The target is a DUF4358 domain-containing protein from Eubacteriales: MTSSVKYIRRACCGALAILSLTACGKSSMSLDPAETVEQMKDKLTFTDQMTVVDMEGALRIYGVDEALVSDCAALRGSGATAENFSVWKTANEQDAEELEDQLENFLQSWIDGYSDYKPEEVPKLESAVLTQEDHYVILCVSADNEAAETYIDDLLDA

The starting design is a 93-residue minibinder: DKLDKDDKKSLKKEIFDLAIELFKLIMEQKKKGDKDSDEIKKLFKELKELIKKLHKNGGSNSFLKHFINELAYFLRDYVDDDEIEELLRLFDD

In silico complex, binder last:
């Protein structure tokens, strides 16, 4: 479920400070948003035509405060589905926490909109994967969000 | 209010359907590498008129704003920045 070495170190490092090797390891939390989007495009289940979108495009689409964002990339559907995927990097955990709140506002806005336009898409939005790890945030609205959650958990544990 | 709730809902659906049609056409034209499309400009004009109608009736919301803002990003190659900004201002108070 959780990586025992990585997550135990984080919990224990506050108390014991034992494993400096893992404390220096960027290997567990270094993601490139553009590369991650390209990798996940083939793993995630989408029924829509998905367009790769760079940081400028993602900032416009999601309507988040650009001052929070160091880097990001996204996959965007046509609008005929509610499907989308985005990876965000911030300067620190506090900024990631605020960005996650802003992305929750995006999700609520789309739940409200698709409830009127295409209510069959609302379950995808309500079961969306929105998660923060360290200074990263990931949002996924796919045709199979349970599978997506597994892939995203694996990505963040790597 | 000149449009009732059902008429506003129908107008929003018409705007959304047209925006999706325009997005798909833009993607099709980008595949071809053709930057000059009378059809894109025509659909943009139609979309703009519908959004003006919605604005006059107090119907805009954050969902539609975000979707049109996304579309604006893709329209940059086909429609002047001034026309895009005019469209986006219809969502401002």
């Amino acid at each position: 479920m959780t990586s025992s070495v990585k997550y135990i170190r984080r919990a224990c490092c506050g108390a014991l400070a034992i494993l400096s090797l893992t404390a220096c390891g960027k290997s567990s939390m270094s993601l490139d948003p553009a590369e991650t989007v390209e990798q996940m495009k083939d793993k995630l289940t989408f029924t829509d035509q998905m367009t790769v979108v760079d940081m400028e495009g993602a900032l416009r689409i999601y309507g988040v405060d650009e001052a929070l964002v160091s880097d990001c990339a996204a996959l965007r559907g046509s609008g005929a589905t509610a499907e989308n995927f985005s990876v965000w990097k911030t300067a620190n955990e506090q900024d990631a926490e605020e960005l996650e709140d802003q992305l929750e506002n995006f999700l609520q806005s789309w739940i409200d909109g698709y409830s009127d336009y295409k209510p069959e898409e609302v379950p995808k939005l309500e079961s969306a994967v929105l998660t923060q790890e360290d200074h990263y945030v990931i949002l996924c609205v796919s045709a199979d969000n349970e599978a997506a959650e597994t892939y995203i958990d694996d990505l963040l544990d790597a | 209010d000149k449009l009732d709730k059902d008429d506003k809902k129908s107008l929003k659906k018409e705007i959304f359907d047209l925006a999706i049609e325009l997005f798909k056409l833009i993607m099709e034209q980008k595949k071809k590498g053709d930057k000059d499309s009378d059809e894109i400009k025509k659909l943009f004009k139609e979309l703009k008129e519908l959004i003006k109608k919605l604005h006059k009736n107090g119907g805009s919301n954050s969902f539609l704003k975000h979707f049109i803002n996304e579309l604006a990003y893709f329209l940059r190659d086909y429609v002047d920045d001034d026309e895009i900004e005019e469209l986006l201002r219809l969502f401002d108070d």

The binder's first helix lies along a target loop, Gly77 to Ala80, and reaches target Tyr117. Its third helix faces the target's aromatic Trp110 and Tyr114, along with a charged stretch that includes Asp54, Glu56, Arg60 and Arg76. All structures and binding changes here come from computation, and none has been observed. Each variant is compared with the reference, the best design so far.

Binder Ile20 rests on target Gly79 and Ala80. Is I20E bad news for predicted binding? Yes, it is. Glu20 keeps only the contact with Ala80, and binder Phe16 leaves target Tyr114. This patch offers no positive partner, so a carboxylate probably gives up water for little return.

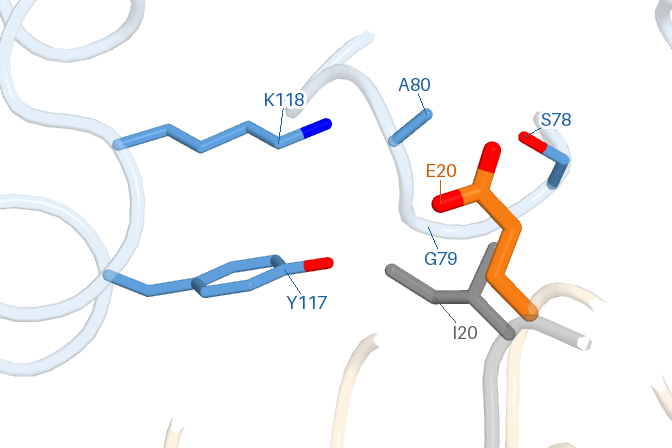
I20E beside the target's Ser78 to Ala80 and Tyr117, with the old side chain gray, the new one orange and target residues blue. Each close-up shows one of several predicted models, with close polar atoms joined by dashes; the text follows the consensus of the predictions, so the two can differ.

Binder Lys9 lies against target Asp116, and Ile20 against the loop. Does K9Y+I20T raise predicted binding? It doesn't; binding is about flat. Tyr9 hydrogen-bonds to the backbone of Asp116 and Thr20 touches target Ser78 through Ala80, while binder Phe74 loses target Thr51. Threonine, branched and uncharged like isoleucine, may be a fair stand-in, though the two substitutions could offset each other.

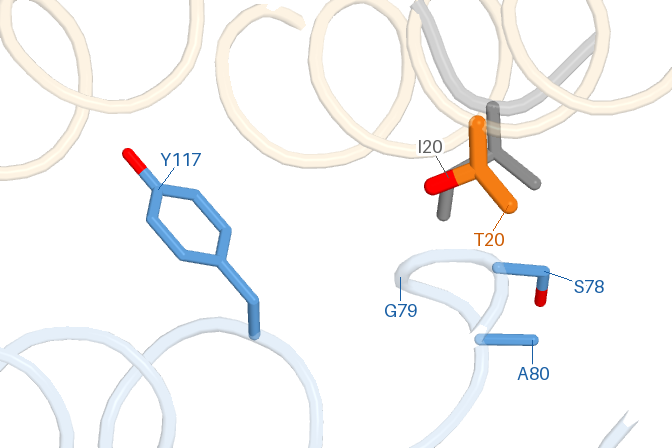
I20T with target Ser78, Gly79, Ala80 and Tyr117.

I20R+F63N replaces the same isoleucine along with binder Phe63, which sits on target Trp110, Gly113 and Tyr114. Which is predicted to bind more strongly, variant or reference? The reference, by a wide margin. The variant cannot be placed reliably on the target, so its contacts are unknown. A long charged side chain at the loop and the loss of a ring from an aromatic surface are both plausible causes.

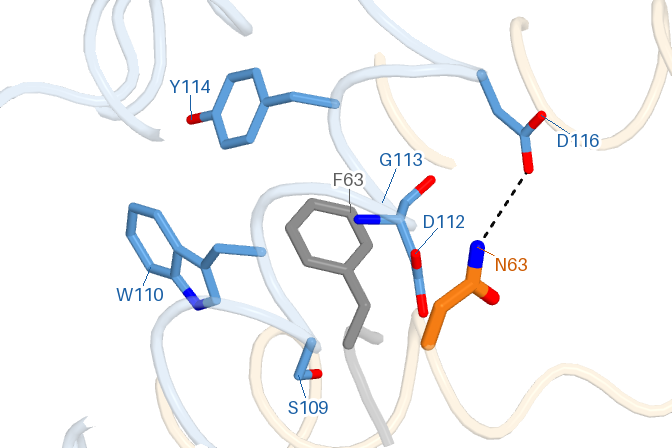
F63N with target Trp110, Gly113, Tyr114 and their neighbors.

Binder Glu70 touches target Ile61 and forms a salt bridge with target Arg76, while the binder's own Arg76 pairs with target Glu56. Would you call E70Q+R76K beneficial, detrimental or neutral? Beneficial, by prediction, and it becomes the reference. Gln70 stays on Ile61 and hydrogen-bonds to both target Arg76 and the backbone of Gly77, and Lys76 preserves the salt bridge. Binder His66 also gains a hydrogen bond to the Ile61 backbone and contact with target Phe106. An amide can donate as well as accept hydrogen bonds, which may suit this spot, but neither substitution is tested alone.

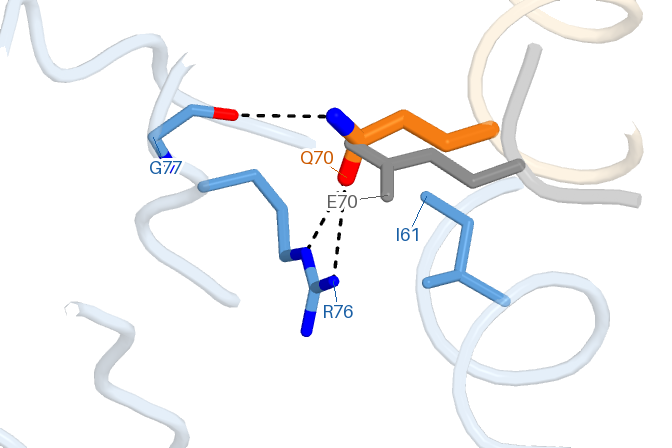
E70Q with target Ile61, Arg76 and Gly77.

Q70E+Y73E undoes that glutamine and replaces binder Tyr73, which covers target Val53 and Gly57 and hydrogen-bonds to Asp54. Should we expect binding to suffer? Yes, the prediction is weaker. Glu70 regains its salt bridge but loses the Gly77 bond. Glu73 pairs with target Arg60, yet sits near the like charge of Glu56 and gives up the tyrosine's contacts. The salt bridges apparently fail to repay these losses.

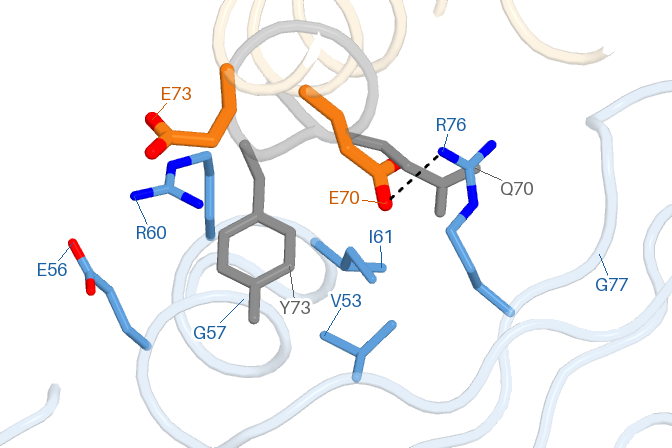
Q70E+Y73E with target residues including Glu56, Arg60, Arg76 and Gly77.

Binder Glu28 has no lasting contact with the target. Does E28D strengthen the modelled binding? No, it stays level. Asp28 also stays clear of the target, so shortening this side chain while keeping its charge probably goes unnoticed.

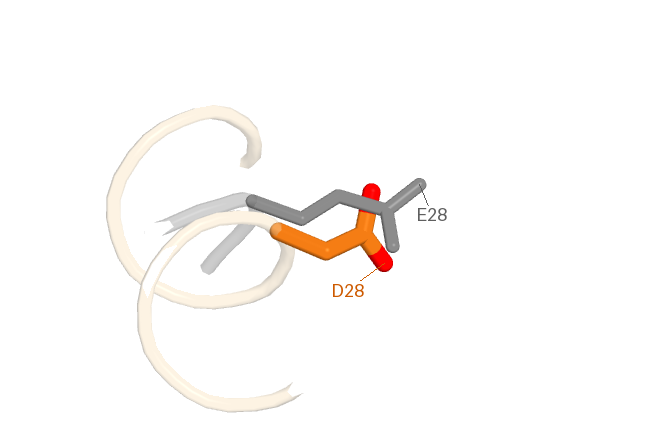
E28D, with no target residue near enough to draw.

In the reference, binder Phe16 leans on target Tyr117. How does F16W rank against it? The two look equivalent in the prediction. Trp16 reaches target Tyr114 and Lys118 as well as Tyr117, so there seems to be room for a larger ring, but the wider contact brings no evident reward.

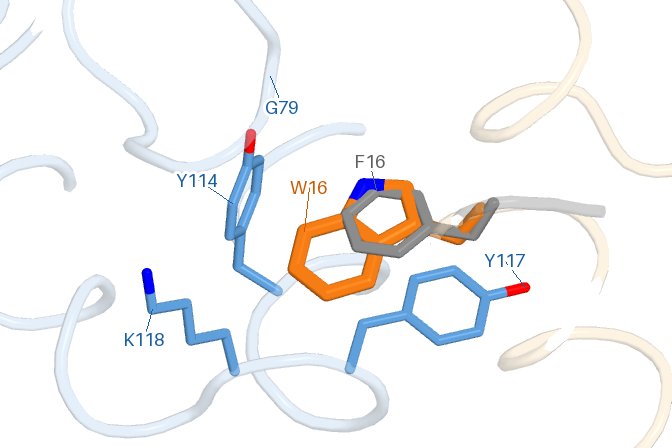
F16W with target Gly79, Tyr114, Tyr117 and Lys118.

Binder Lys12 also touches target Tyr117. Is K12Y predicted to be helpful, harmful or neutral? Neutral. Tyr12 makes no stable contact, and binder Phe63 leaves Tyr117, while binder Asp17 and Ile20 engage it instead. The target tyrosine seems simply to trade partners.

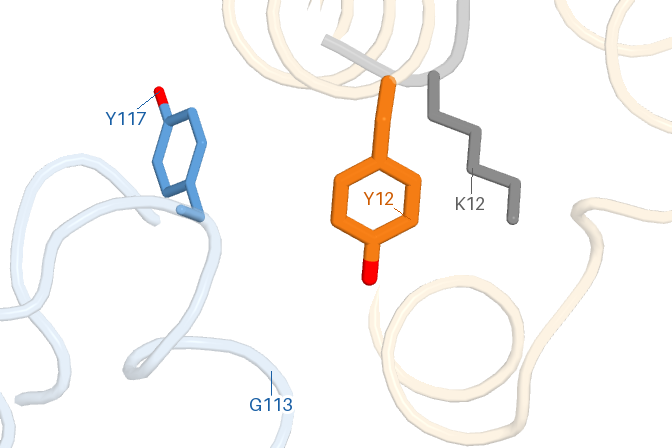
K12Y with target Gly113 and Tyr117.

Binder Phe67 lies over target Gly79, and Phe74 over Thr51 and Val53. Does F67H+F74S spell trouble? Yes, computed binding falls. His67 meets target Trp110, Ser74 hydrogen-bonds to target Arg76, and binder Tyr73 slips off Val53. Replacing two hydrophobic rings with more polar groups probably costs packing, particularly on the target strand, though the blame cannot be divided.

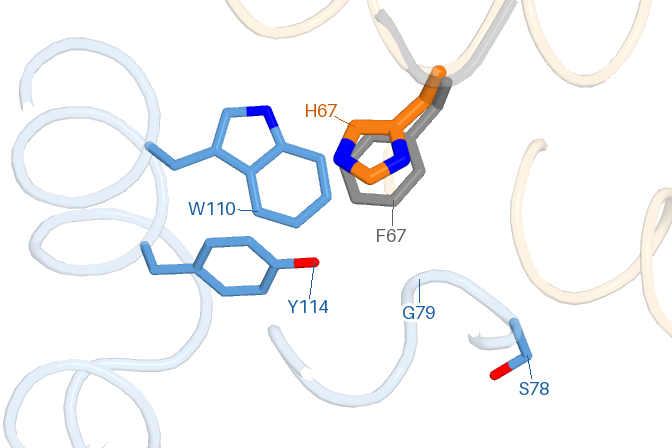
F67H with target Ser78, Gly79, Trp110 and Tyr114.

Binder Asn69 touches target Arg60, beside Gln70 with its bonds to target Arg76 and Gly77. Does N69Q+Q70N improve matters? No, predicted binding holds steady. Gln69 only grazes Arg60 and Ile61, while Asn70 keeps both hydrogen bonds. Binder Glu85 gains a salt bridge to Arg60, and His66 loses Phe106. The amide group at 70 may matter more than its exact reach.

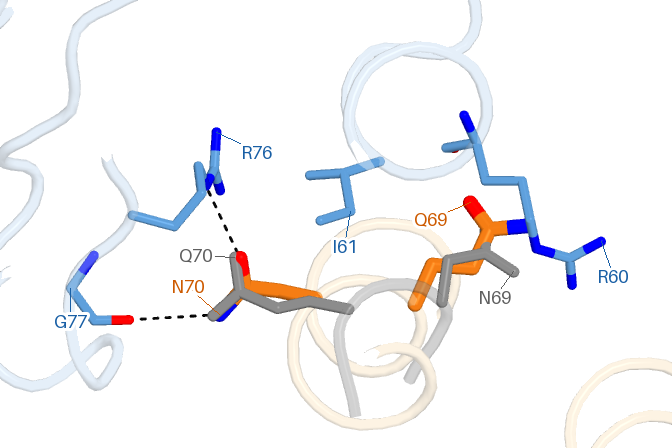
N69Q+Q70N with target Arg60, Ile61, Arg76 and Gly77.

F16Y adds a hydroxyl to the binder ring that rests on target Tyr117. Which binds more strongly, variant or reference? The variant is predicted to, and it becomes the reference. Tyr16 still lies on Tyr117, with no new hydrogen bond of its own to the target. Around Tyr117, binder Lys13, Ile20 and a hydrogen bond from Asp17 replace Lys12 and Phe63. Much the same rearrangement accompanies K12Y without benefit, so the contacts leave this gain unexplained.

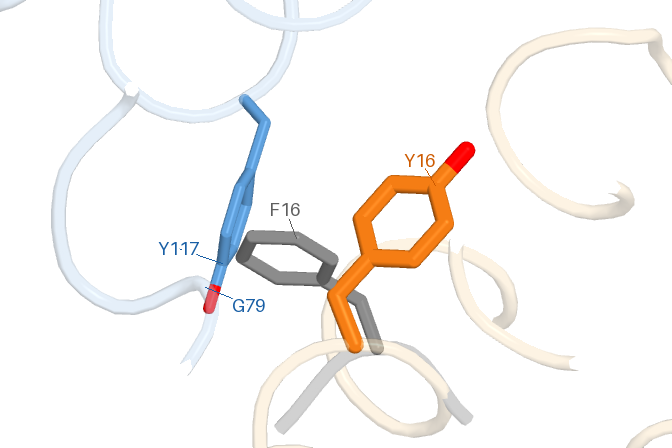
F16Y with target Gly79 and Tyr117.

Binder Met27 reaches target Gln49 and Thr51. Is M27A beneficial, detrimental or neutral? Detrimental, according to the prediction. Ala27 hardly reaches Gln49 and loses Thr51. A methyl group is probably too short to cover this edge of the site.

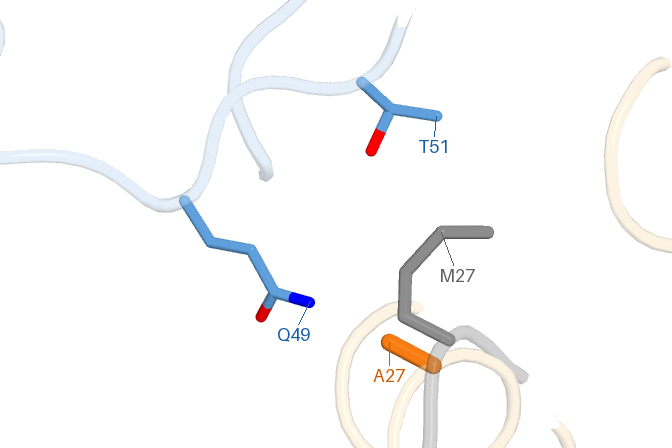
M27A with target Gln49 and Thr51.

Binder Phe23 sits against target Gly77 and Ser78. Is F23Y a setback? No, it is predicted to be neither good nor bad. Tyr23 stays on Ser78 and hydrogen-bonds to target Thr51, but the Gly77 contact goes and binder Lys24 leaves Ser78. The gains and losses may cancel.

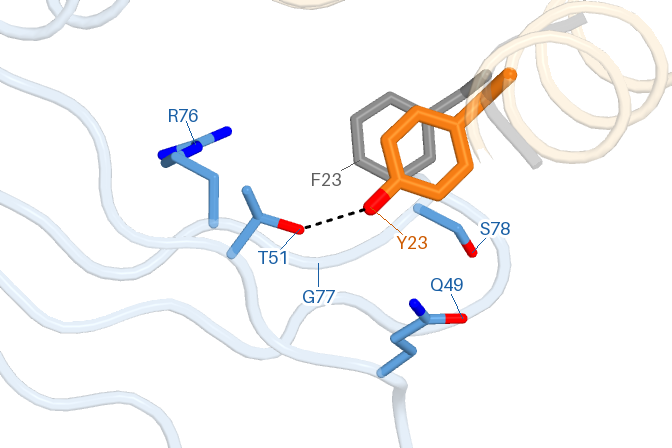
F23Y with target Thr51, Gly77, Ser78 and their neighbors.

F23N removes that ring from target Gly77 and Ser78 altogether. Does it raise binding? It doesn't; the prediction is flat. Asn23 hydrogen-bonds to the Ser78 backbone, and binder Met27 picks up contact with both loop residues. A polar bond and a flexible neighbor can apparently substitute for the ring.

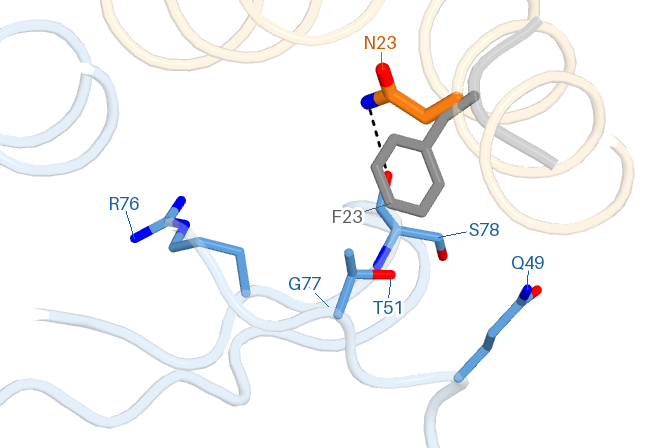
F23N with target Thr51, Gly77, Ser78 and their neighbors.

F23N+Y73K makes the same substitution and also replaces binder Tyr73, the partner of target Val53, Asp54 and Gly57. Which ranks higher, variant or reference? The reference is predicted to bind far more strongly. Lys73 forms salt bridges with target Asp54 and Glu56, and Asn23 bonds to target Arg76 and Ser78, but binder Asp17 and Ile20 lose target Tyr117. Since F23N alone is neutral, Y73K is the likely cause, at least in this combination. Variants with either charge at 73 fare worse, suggesting that salt bridges cannot replace the tyrosine's flat ring and hydroxyl.

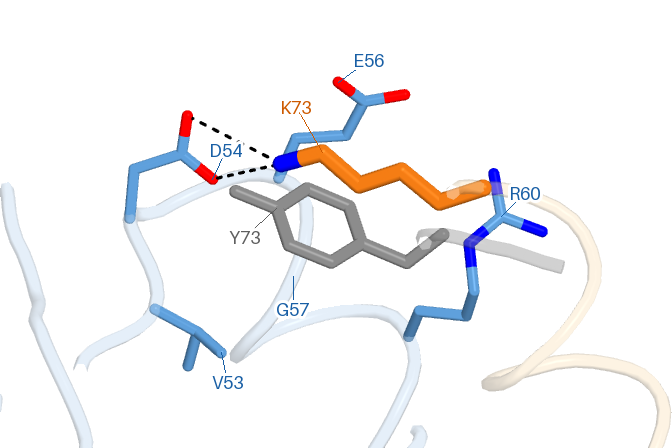
Y73K with target Val53, Asp54, Glu56, Gly57 and Arg60.

F67M replaces the binder ring that lies over target Gly79. Is it beneficial, detrimental or neutral? Beneficial in the prediction, and it becomes the reference. Met67 settles against target Trp110, while binder Tyr73 shifts from Val53 to Glu56 and Phe23 leaves Gly77. A flexible, nonpolar side chain may fit the tryptophan's ring especially well. His67 also reaches Trp110, but it is more polar and comes with F74S, so the comparison is imperfect.

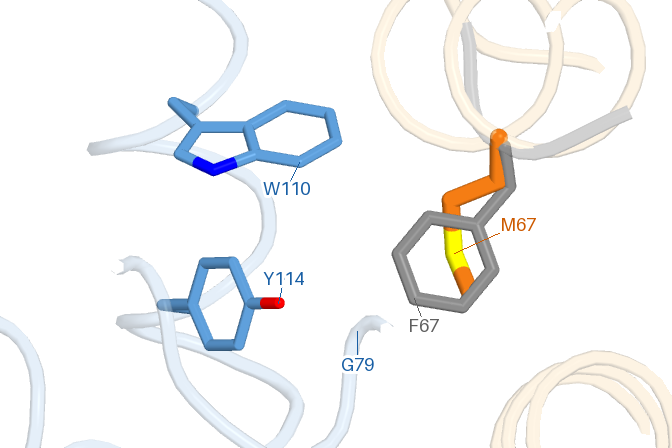
F67M with target Gly79, Trp110 and Tyr114.

The best design carries F16Y+F67M+E70Q+R76K and is predicted to bind far better than the start, with a confidently modelled interface: DKLDKDDKKSLKKEIYDLAIELFKLIMEQKKKGDKDSDEIKKLFKELKELIKKLHKNGGSNSFLKHMINQLAYFLKDYVDDDEIEELLRLFDD

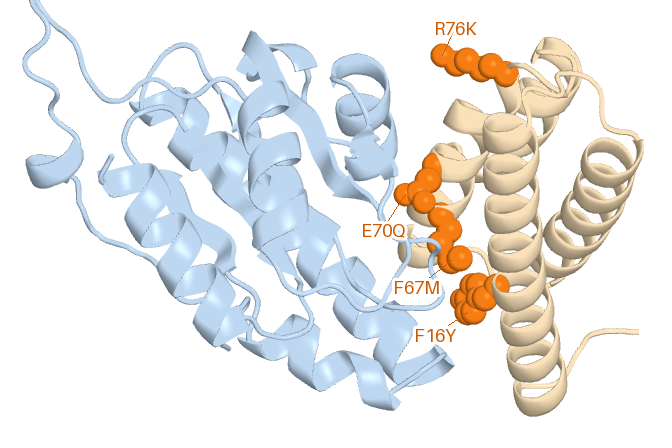
The whole final complex, with the target pale blue, the binder pale orange and the side chains that differ from the start as orange spheres.

The predictions favor a binder that covers the target's aromatic surface with nonpolar side chains: methionine at 67 against Trp110, with Phe63 retained over Trp110, Gly113 and Tyr114, and His66 beside Phe106. Against target Tyr117, they prefer tyrosine at 16 to phenylalanine. The target loop appears to want an uncharged residue such as isoleucine at 20, and the strand around Thr51 wants substantial hydrophobic partners, Met27 and probably Phe74.

Along the charged stretch, they favor tyrosine at 73, and an amide at 70 that bonds to target Arg76 and Gly77, together with lysine at 76 facing target Glu56. Binder positions 12, 23 and 28 tolerate the substitutions tried. They argue against charge at 20 or 73, against shortening Met27 and, less certainly, against small polar residues at 63 and 74. On this target, a new salt bridge or hydrogen bond seldom appears to repay the loss of a well-placed nonpolar surface.